# Mutations in a minibinder against a Thermogladius exosome protein

The target was an exosome protein from Thermogladius.

Target sequence: MERGRKEEVKLGVKEVEVSTHCHATEDCSRVLVALHNVIPAELRDRVRVEEEDLEGFYGNRIKVMKIRVGEKGVLENILRNLGKTDRSLLNASLDLRFDGRTGRFFIRLDKQSLFQGKFVLNDADDVVKVVVHFKGLKNVNELRSLLDSIPGE

Starting binder: SKEDKKEVNELLQQLVEEGGFSEKSVAIVDYQYLSGELSVKVIKKVVKLLLKIKKAFRKGNEKKVKKYTKKLAKVMRRNGASPIDIKVILESQ

Co-folded model of the target and the binder:
């Protein structure tokens, strides 16, 4: 049986990328707070925000802000702070959020809620996007088992 | 990179000139690249499929429109794009 192996495969995270955009009409300091709030407090002093100013095809200016962290603690923080309804929605929609070919798991969080320290799923385009790169995780069933092993609040 | 963005801009120009896609649709595809959601390689595939969809639509070939739309949705979802973005790109035509 595979009982003991669940603990060994519990969280094989290669990297977590947390990213968002600051549009010309936004207060980038508030957007930056939202970005940082995804990161557990104990990790915040050890991360660096990568910023890049880009110009779109139609001349619109966007500041891209990213944090890359090789720590499973970011995923755990998200899962502990999602409400029960959102946790259920995430679990029920893993087929739409996981690419088994690359081991990437995608979570989209409401930007305004994050500024206030609240974790709310939001599938719109203006969000804080989280990409979790797993080591060797290949299918949704393995992902579901892994996520179920992380307690919620 | 600047070189990758230049390539992306050329692809976006094809959407405008060959495909007649609206500014809204082109801006969404551009945003997929700028956000880091889709790589240049994936953007190439997205643009190719969008042009095939438009061509099939102009010929009244409903089967091909449906086929290529399904392929487009799969490519974008597999790379983390929002299903809302896919819908908006197609409906803003």
């Amino acid at each position: 049986m595979e009982r003991g192996r669940k603990e060994e495969v519990k969280l094989g995270v290669k990297e977590v990328e947390v990213s968002t955009h600051c549009h010309a009409t936004e207060d980038c300091s508030r957007v930056l707070v939202a970005l940082h709030n995804v990161i557990p407090a104990e990790l915040r002093d050890r991360v660096r925000v990568e910023e890049e100013d880009l110009e779109g095809f139609y001349g619109n200016r966007i500041k891209v802000m990213k944090i890359r962290v090789g720590e499973k603690g970011v995923l755990e923080n998200i899962l502990r702070n999602l409400g029960k309804t959102d946790r259920s929605l995430l679990n029920a929609s893993l087929d739409l959020r996981f690419d088994g070919r690359t081991g990437r798991f995608f979570i989209r969080l409401d930007k305004q809620s994050l500024f206030q320290g609240k974790f709310v799923l939001n599938d719109a385009d203006d969000v804080v996007k989280v990409v979790v790169h797993f080591k060797g995780l290949k299918n949704v069933n393995e992902l579901r088992s892994l996520l179920d092993s992380i307690p919620g609040e | 990179s600047k070189e990758d963005k230049k390539e992306v801009n050329e692809l976006l120009q094809q959407l405008v000139e060959e495909g007649g896609f609206s500014e809204k649709s082109v801006a969404i595809v551009d945003y997929q690249y700028l956000s880091g959601e889709l790589s240049v390689k994936v953007i190439k595939k997205v643009v190719k499929l969008l042009l095939k969809i438009k061509k099939a639509f102009r010929k009244g070939n409903e089967k091909k429109v449906k086929k290529y739309t399904k392929k487009l949705a799969k490519v974008m979802r597999r790379n983390g794009a929002s299903p809302i973005d896919i819908k908006v790109i197609l409906e803003s035509q």

All structures and effects on binding described here were computed, and none was tested experimentally.

## 1. I84S

The I84S variant was predicted to bind about as tightly as the incumbent, the starting binder. In binder helix 5, I84 had only grazed target D123 and A124, whereas serine formed a hydrogen bond to the D123 backbone. Binder A27 and S35 lost their packing on target Y58 and H21, respectively, which may have offset the new bond.

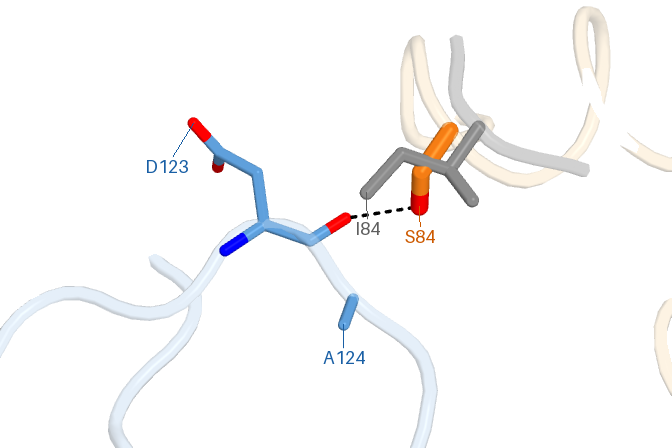
I84S near target D123 and A124, with the old side chain in gray, the new one in orange and target residues in blue. Here and below, any dashes link polar atoms that lie close in one sampled model; the text follows the consensus of the predictions, so the two can differ.

## 2. N9Q

Relative to the incumbent, N9Q was likely neutral for binding. N9, in binder helix 1, had packed against target F57, but the longer glutamine only brushed the ring, and binder A27 lost contact with target Y58. Neither contact appeared essential.

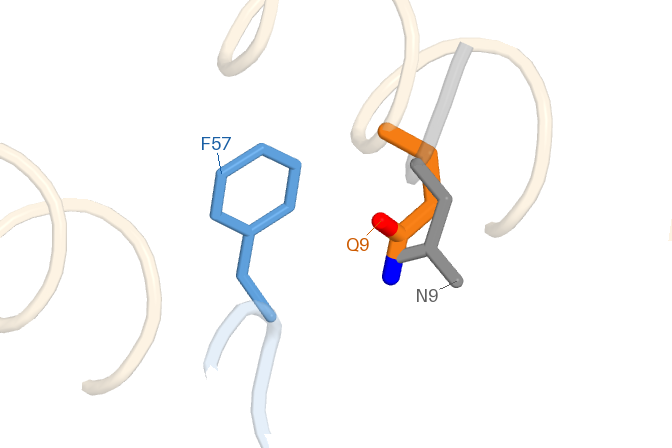
N9Q beside target F57.

## 3. N9L

N9L, at the same site, was predicted to disfavor binding compared with the incumbent. The packing of asparagine on target F57 gave way to a complex that could not be modeled reliably. Leucine would ordinarily suit an aromatic neighbor, and the contacts did not explain the result.

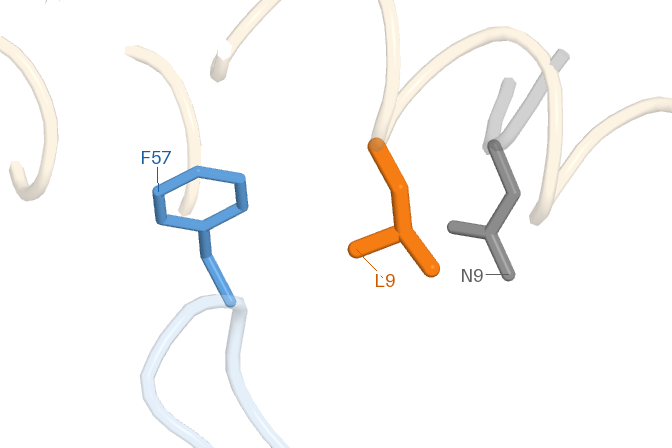
N9L beside target F57.

## 4. Y31K

In comparison to the incumbent, the binder carrying Y31K showed essentially no change in predicted affinity. Y31, in helix 2, had hydrogen-bonded to target H21 and packed against H21 and H23. Lysine instead formed a salt bridge with target D125.

Elsewhere, binder Q13 reached target F57 and the binder S35 backbone bonded to target K129, while binder D30, S35 and E37 lost contacts with target G56, H21 and K129, respectively. The gains and losses appeared to balance.

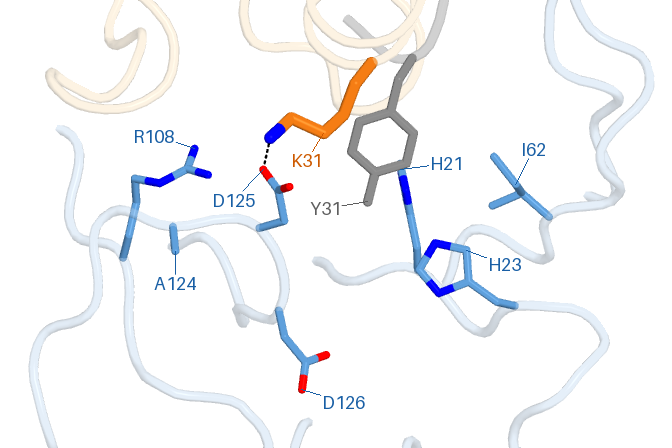
Y31K among target H21, H23, I62, R108 and A124 to D126.

## 5. D85Y

The modeled complex with the D85Y variant was weaker than that with the incumbent. D85, in binder helix 5, had sat near the like charge of target D125, yet replacing it with tyrosine left no dependable pose. Any relief of repulsion may have been outweighed by the bulk of the ring or the loss of a useful charge.

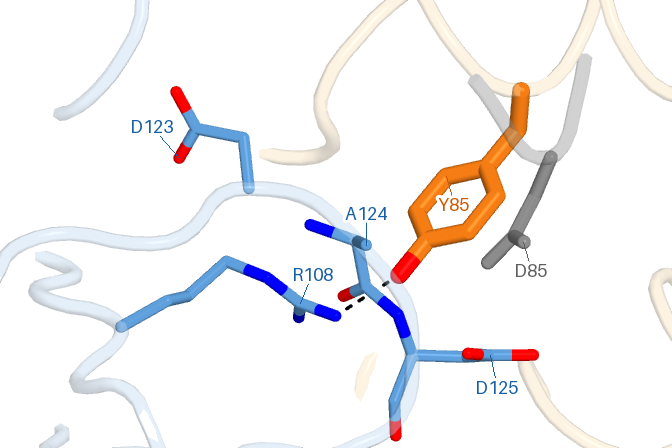
D85Y near target R108, D123, A124 and D125.

## 6. D30V

D30V was likely neutral for binding relative to the incumbent. In binder helix 2, D30 had packed on target G56 and F57 and hydrogen-bonded to the F57 backbone. Valine, whose side chain cannot make that bond, packed on the hydrophobic target residues L54 and I62. The binder adopted a different pose, so the tie did not show that valine suited the original one.

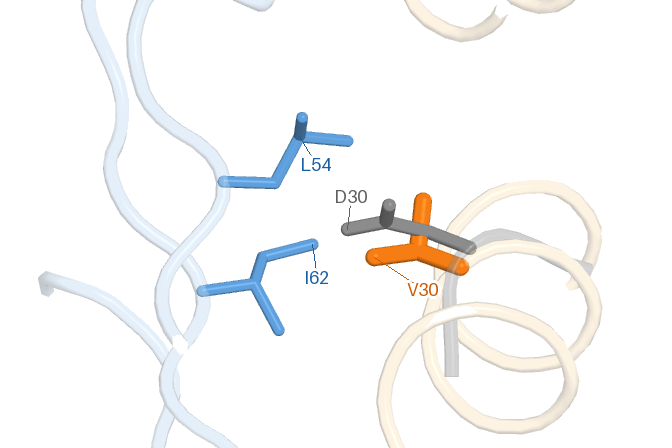
D30V with target L54 and I62, the old binder superimposed on the new pose.

## 7. D30W

Within the binding region, D30W disfavored predicted binding relative to the incumbent. The aspartate had contacted target G56 and F57, but with tryptophan the binder could not be placed with confidence. Because valine had been tolerated, the size of the indole was a more plausible cause than the missing carboxylate alone.

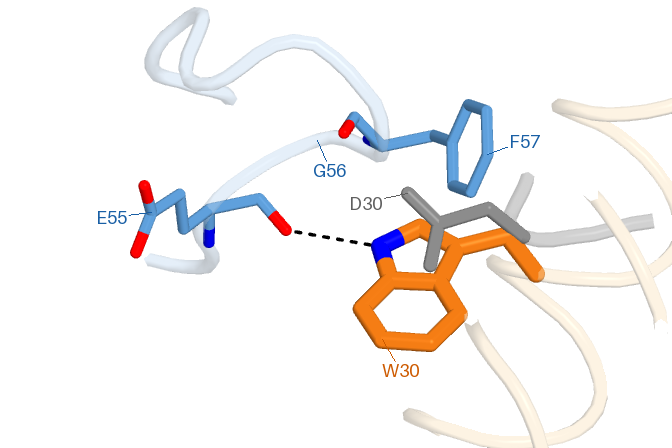
D30W near target E55, G56 and F57.

## 8. V88N

Compared with the incumbent, the binder carrying V88N showed a gain in predicted affinity and became the new incumbent. V88, in helix 5, had made no consistent target contact, while asparagine lightly touched the target loop from D123 to D125. A polar amide plausibly suited this acidic loop better than valine did.

The effect may also have been indirect. Binder Q13 and I28 gained packing on target F57 and D125, respectively, and the binder S35 backbone bonded to target K66. Binder A27 and R77 lost their packing on target Y58 and L96, and binder S82 lost its hydrogen bond to the target D123 backbone.

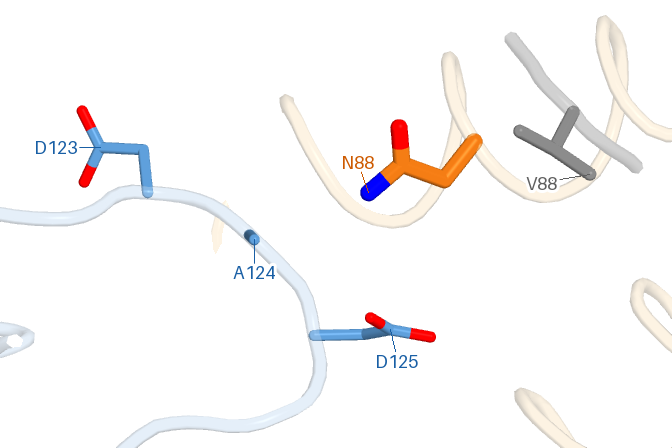
V88N beside target D123, A124 and D125.

## 9. S22L

The S22L variant was predicted to bind about as tightly as the V88N incumbent. Neither serine nor leucine at this binder loop position made steady contact with the target, but the pose shifted. Binder Y31 gained packing on target D125, and binder L34 on target G56 and I62. In exchange, binder I28 left target D125, binder S35 lost its bond to target K66, and binder D85 lost a salt bridge with target R108.

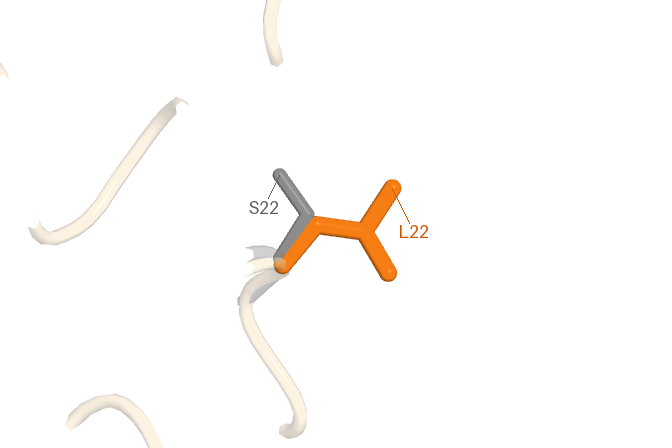
S22L, with the old binder superimposed on the new pose and no target residue close enough to be drawn.

## 10. D30T+Y31L+S82I

D30T+Y31L+S82I was likely to be highly detrimental to binding relative to the incumbent. Binder D30 had bonded to and packed on target F57, binder Y31 had packed on target H21, H23 and I62, and binder S82 had grazed target R108. The triple mutant gave no reliable pose. Removing polar groups at several sites may have been too disruptive, but no single mutation could be blamed.

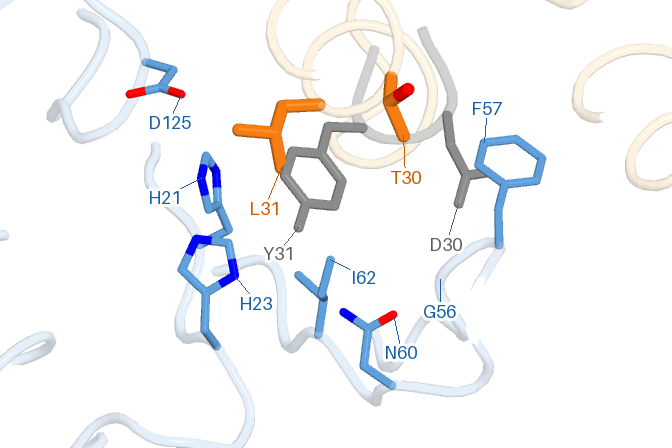
Y31L and D30T near target H21, H23, G56, F57, N60, I62 and D125.

## 11. S82D

S82D strongly favored predicted binding over the incumbent and was carried forward alongside V88N. In the loop before binder helix 5, serine had made only marginal contact with target R108. Aspartate formed a salt bridge with that arginine and packed against both it and target F106. Binder I84 also gained packing on target R108, and binder N88 on target A124. Pairing a carboxylate with the positive guanidinium group probably anchored this end of the interface.

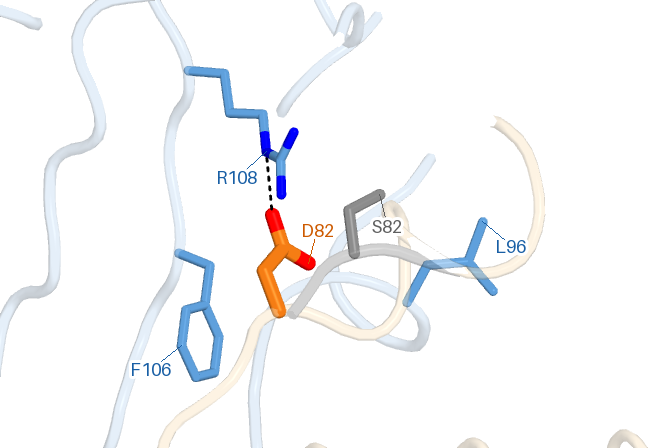
S82D with target L96, F106 and R108.

## 12. N9T

In comparison to the S82D+V88N incumbent, the design carrying N9T showed no appreciable change in predicted affinity. Threonine packed on target F57 as asparagine had. Together with the glutamine and leucine results, this suggested that binder position 9 tolerated polar side chains of several shapes.

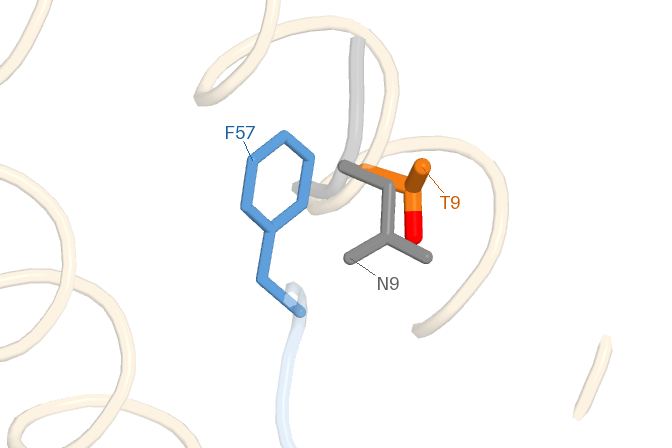
N9T beside target F57.

## 13. V26K

The V26K variant was predicted to bind far less tightly than the incumbent. V26, in binder helix 2, had packed on target F57 and Y58. Lysine kept both contacts and added a hydrogen bond to Y58. Binder E23 also bonded to Y58, and binder P83 gained packing on target F106.

However, binder Q13 and D30 lost their packing on target F57, and D30 also left target G56. A long, charged side chain probably fitted this aromatic patch less well than compact valine, despite the added hydrogen bonds.

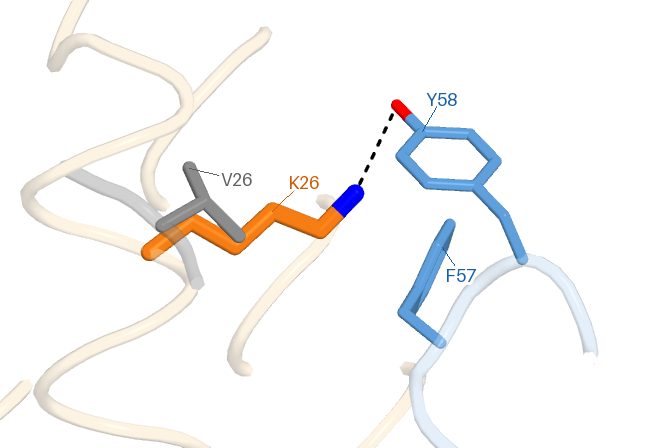
V26K against target F57 and Y58.

## 14. K5R+E23K+R77K

K5R+E23K+R77K was likely beneficial for binding relative to the incumbent, and all three mutations were retained. In binder helix 1, K5 had grazed target E55, and arginine lightly touched both E55 and F57. In helix 2, K23 packed on target Y58 as E23 had.

The contacts changed most in binder helix 4. R77 had formed a salt bridge with target D99, whereas K77 hydrogen-bonded to the backbone of target D95 and F98 and packed on D99 and F106. A lysine amine is well suited to donating hydrogen bonds to backbone carbonyls. Binder I84 also gained packing on target L96, while binder D30 left target G56. The individual contributions of the mutations remained unresolved.

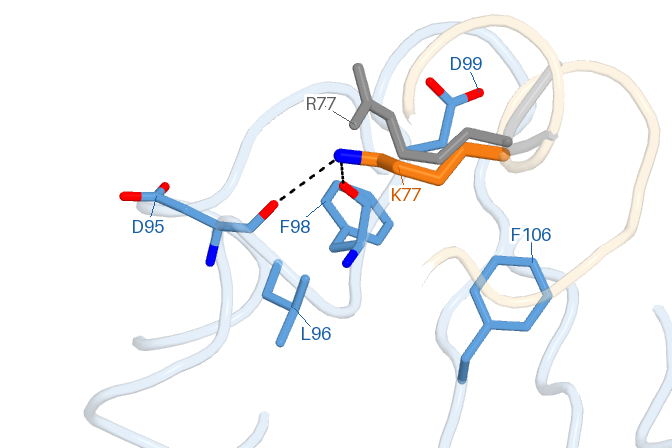
R77K with target D95, L96, F98, D99 and F106.

## 15. D82F

D82F was predicted to disfavor binding strongly compared with the incumbent. Binder D82 had packed on target F106 and R108 and formed a salt bridge with R108, while phenylalanine only skimmed target L96. Binder I84 lost its packing on target L96 and R108, and binder Y31 left target V64, although binder E37 gained packing on target K129. The result supported the inference that position 82 benefited from a compact, negatively charged side chain.

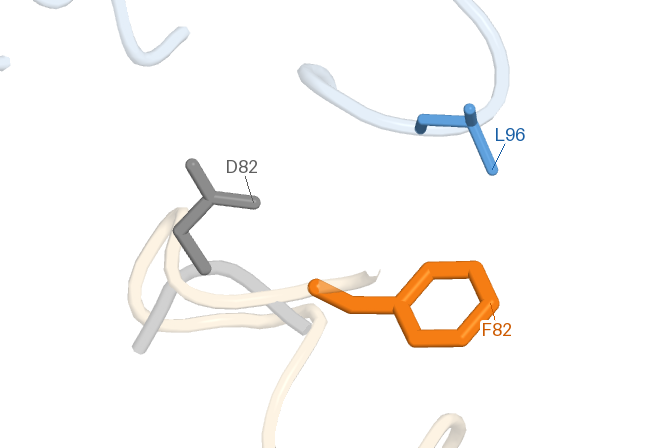
D82F near target L96, with the old binder superimposed on the new pose.

## Final design and target preferences

The best design carried K5R+E23K+R77K+S82D+V88N. It had a confidently modeled interface and was predicted to bind far better than the starting binder.

Final binder: SKEDRKEVNELLQQLVEEGGFSKKSVAIVDYQYLSGELSVKVIKKVVKLLLKIKKAFRKGNEKKVKKYTKKLAKVMKRNGADPIDIKNILESQ

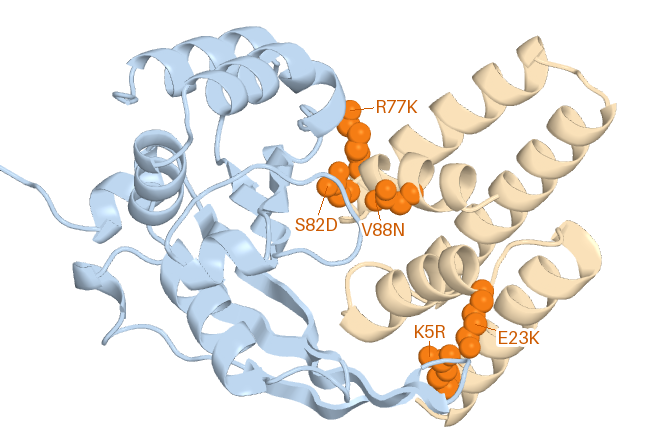
The final complex, with the target in pale blue, the binder in pale orange and side chains that differ from the start as orange spheres.

The predictions most clearly favored aspartate at binder position 82, paired with target R108, which also formed a salt bridge with binder D85. They also favored asparagine at binder position 88, which in the final model bonded to the target D123 backbone. Nearby, binder P83 and I84 supplied hydrophobic packing on target L96. Binder K77 engaged the backbone of target D95 and F98, although its benefit was never isolated.

Around target F57 and Y58, the predictions favored compact, hydrophobic valine at binder position 26 and a polar residue at position 9, with D30 bonding to the F57 backbone. Binder Y31 and L34 covered target H21, I62, V64 and L54, although lysine had been tolerated at position 31 in the starting binder. The predictions argued against large aromatic side chains at binder positions 30, 82 and 85, lysine at 26, leucine at 9 and the combination D30T+Y31L+S82I.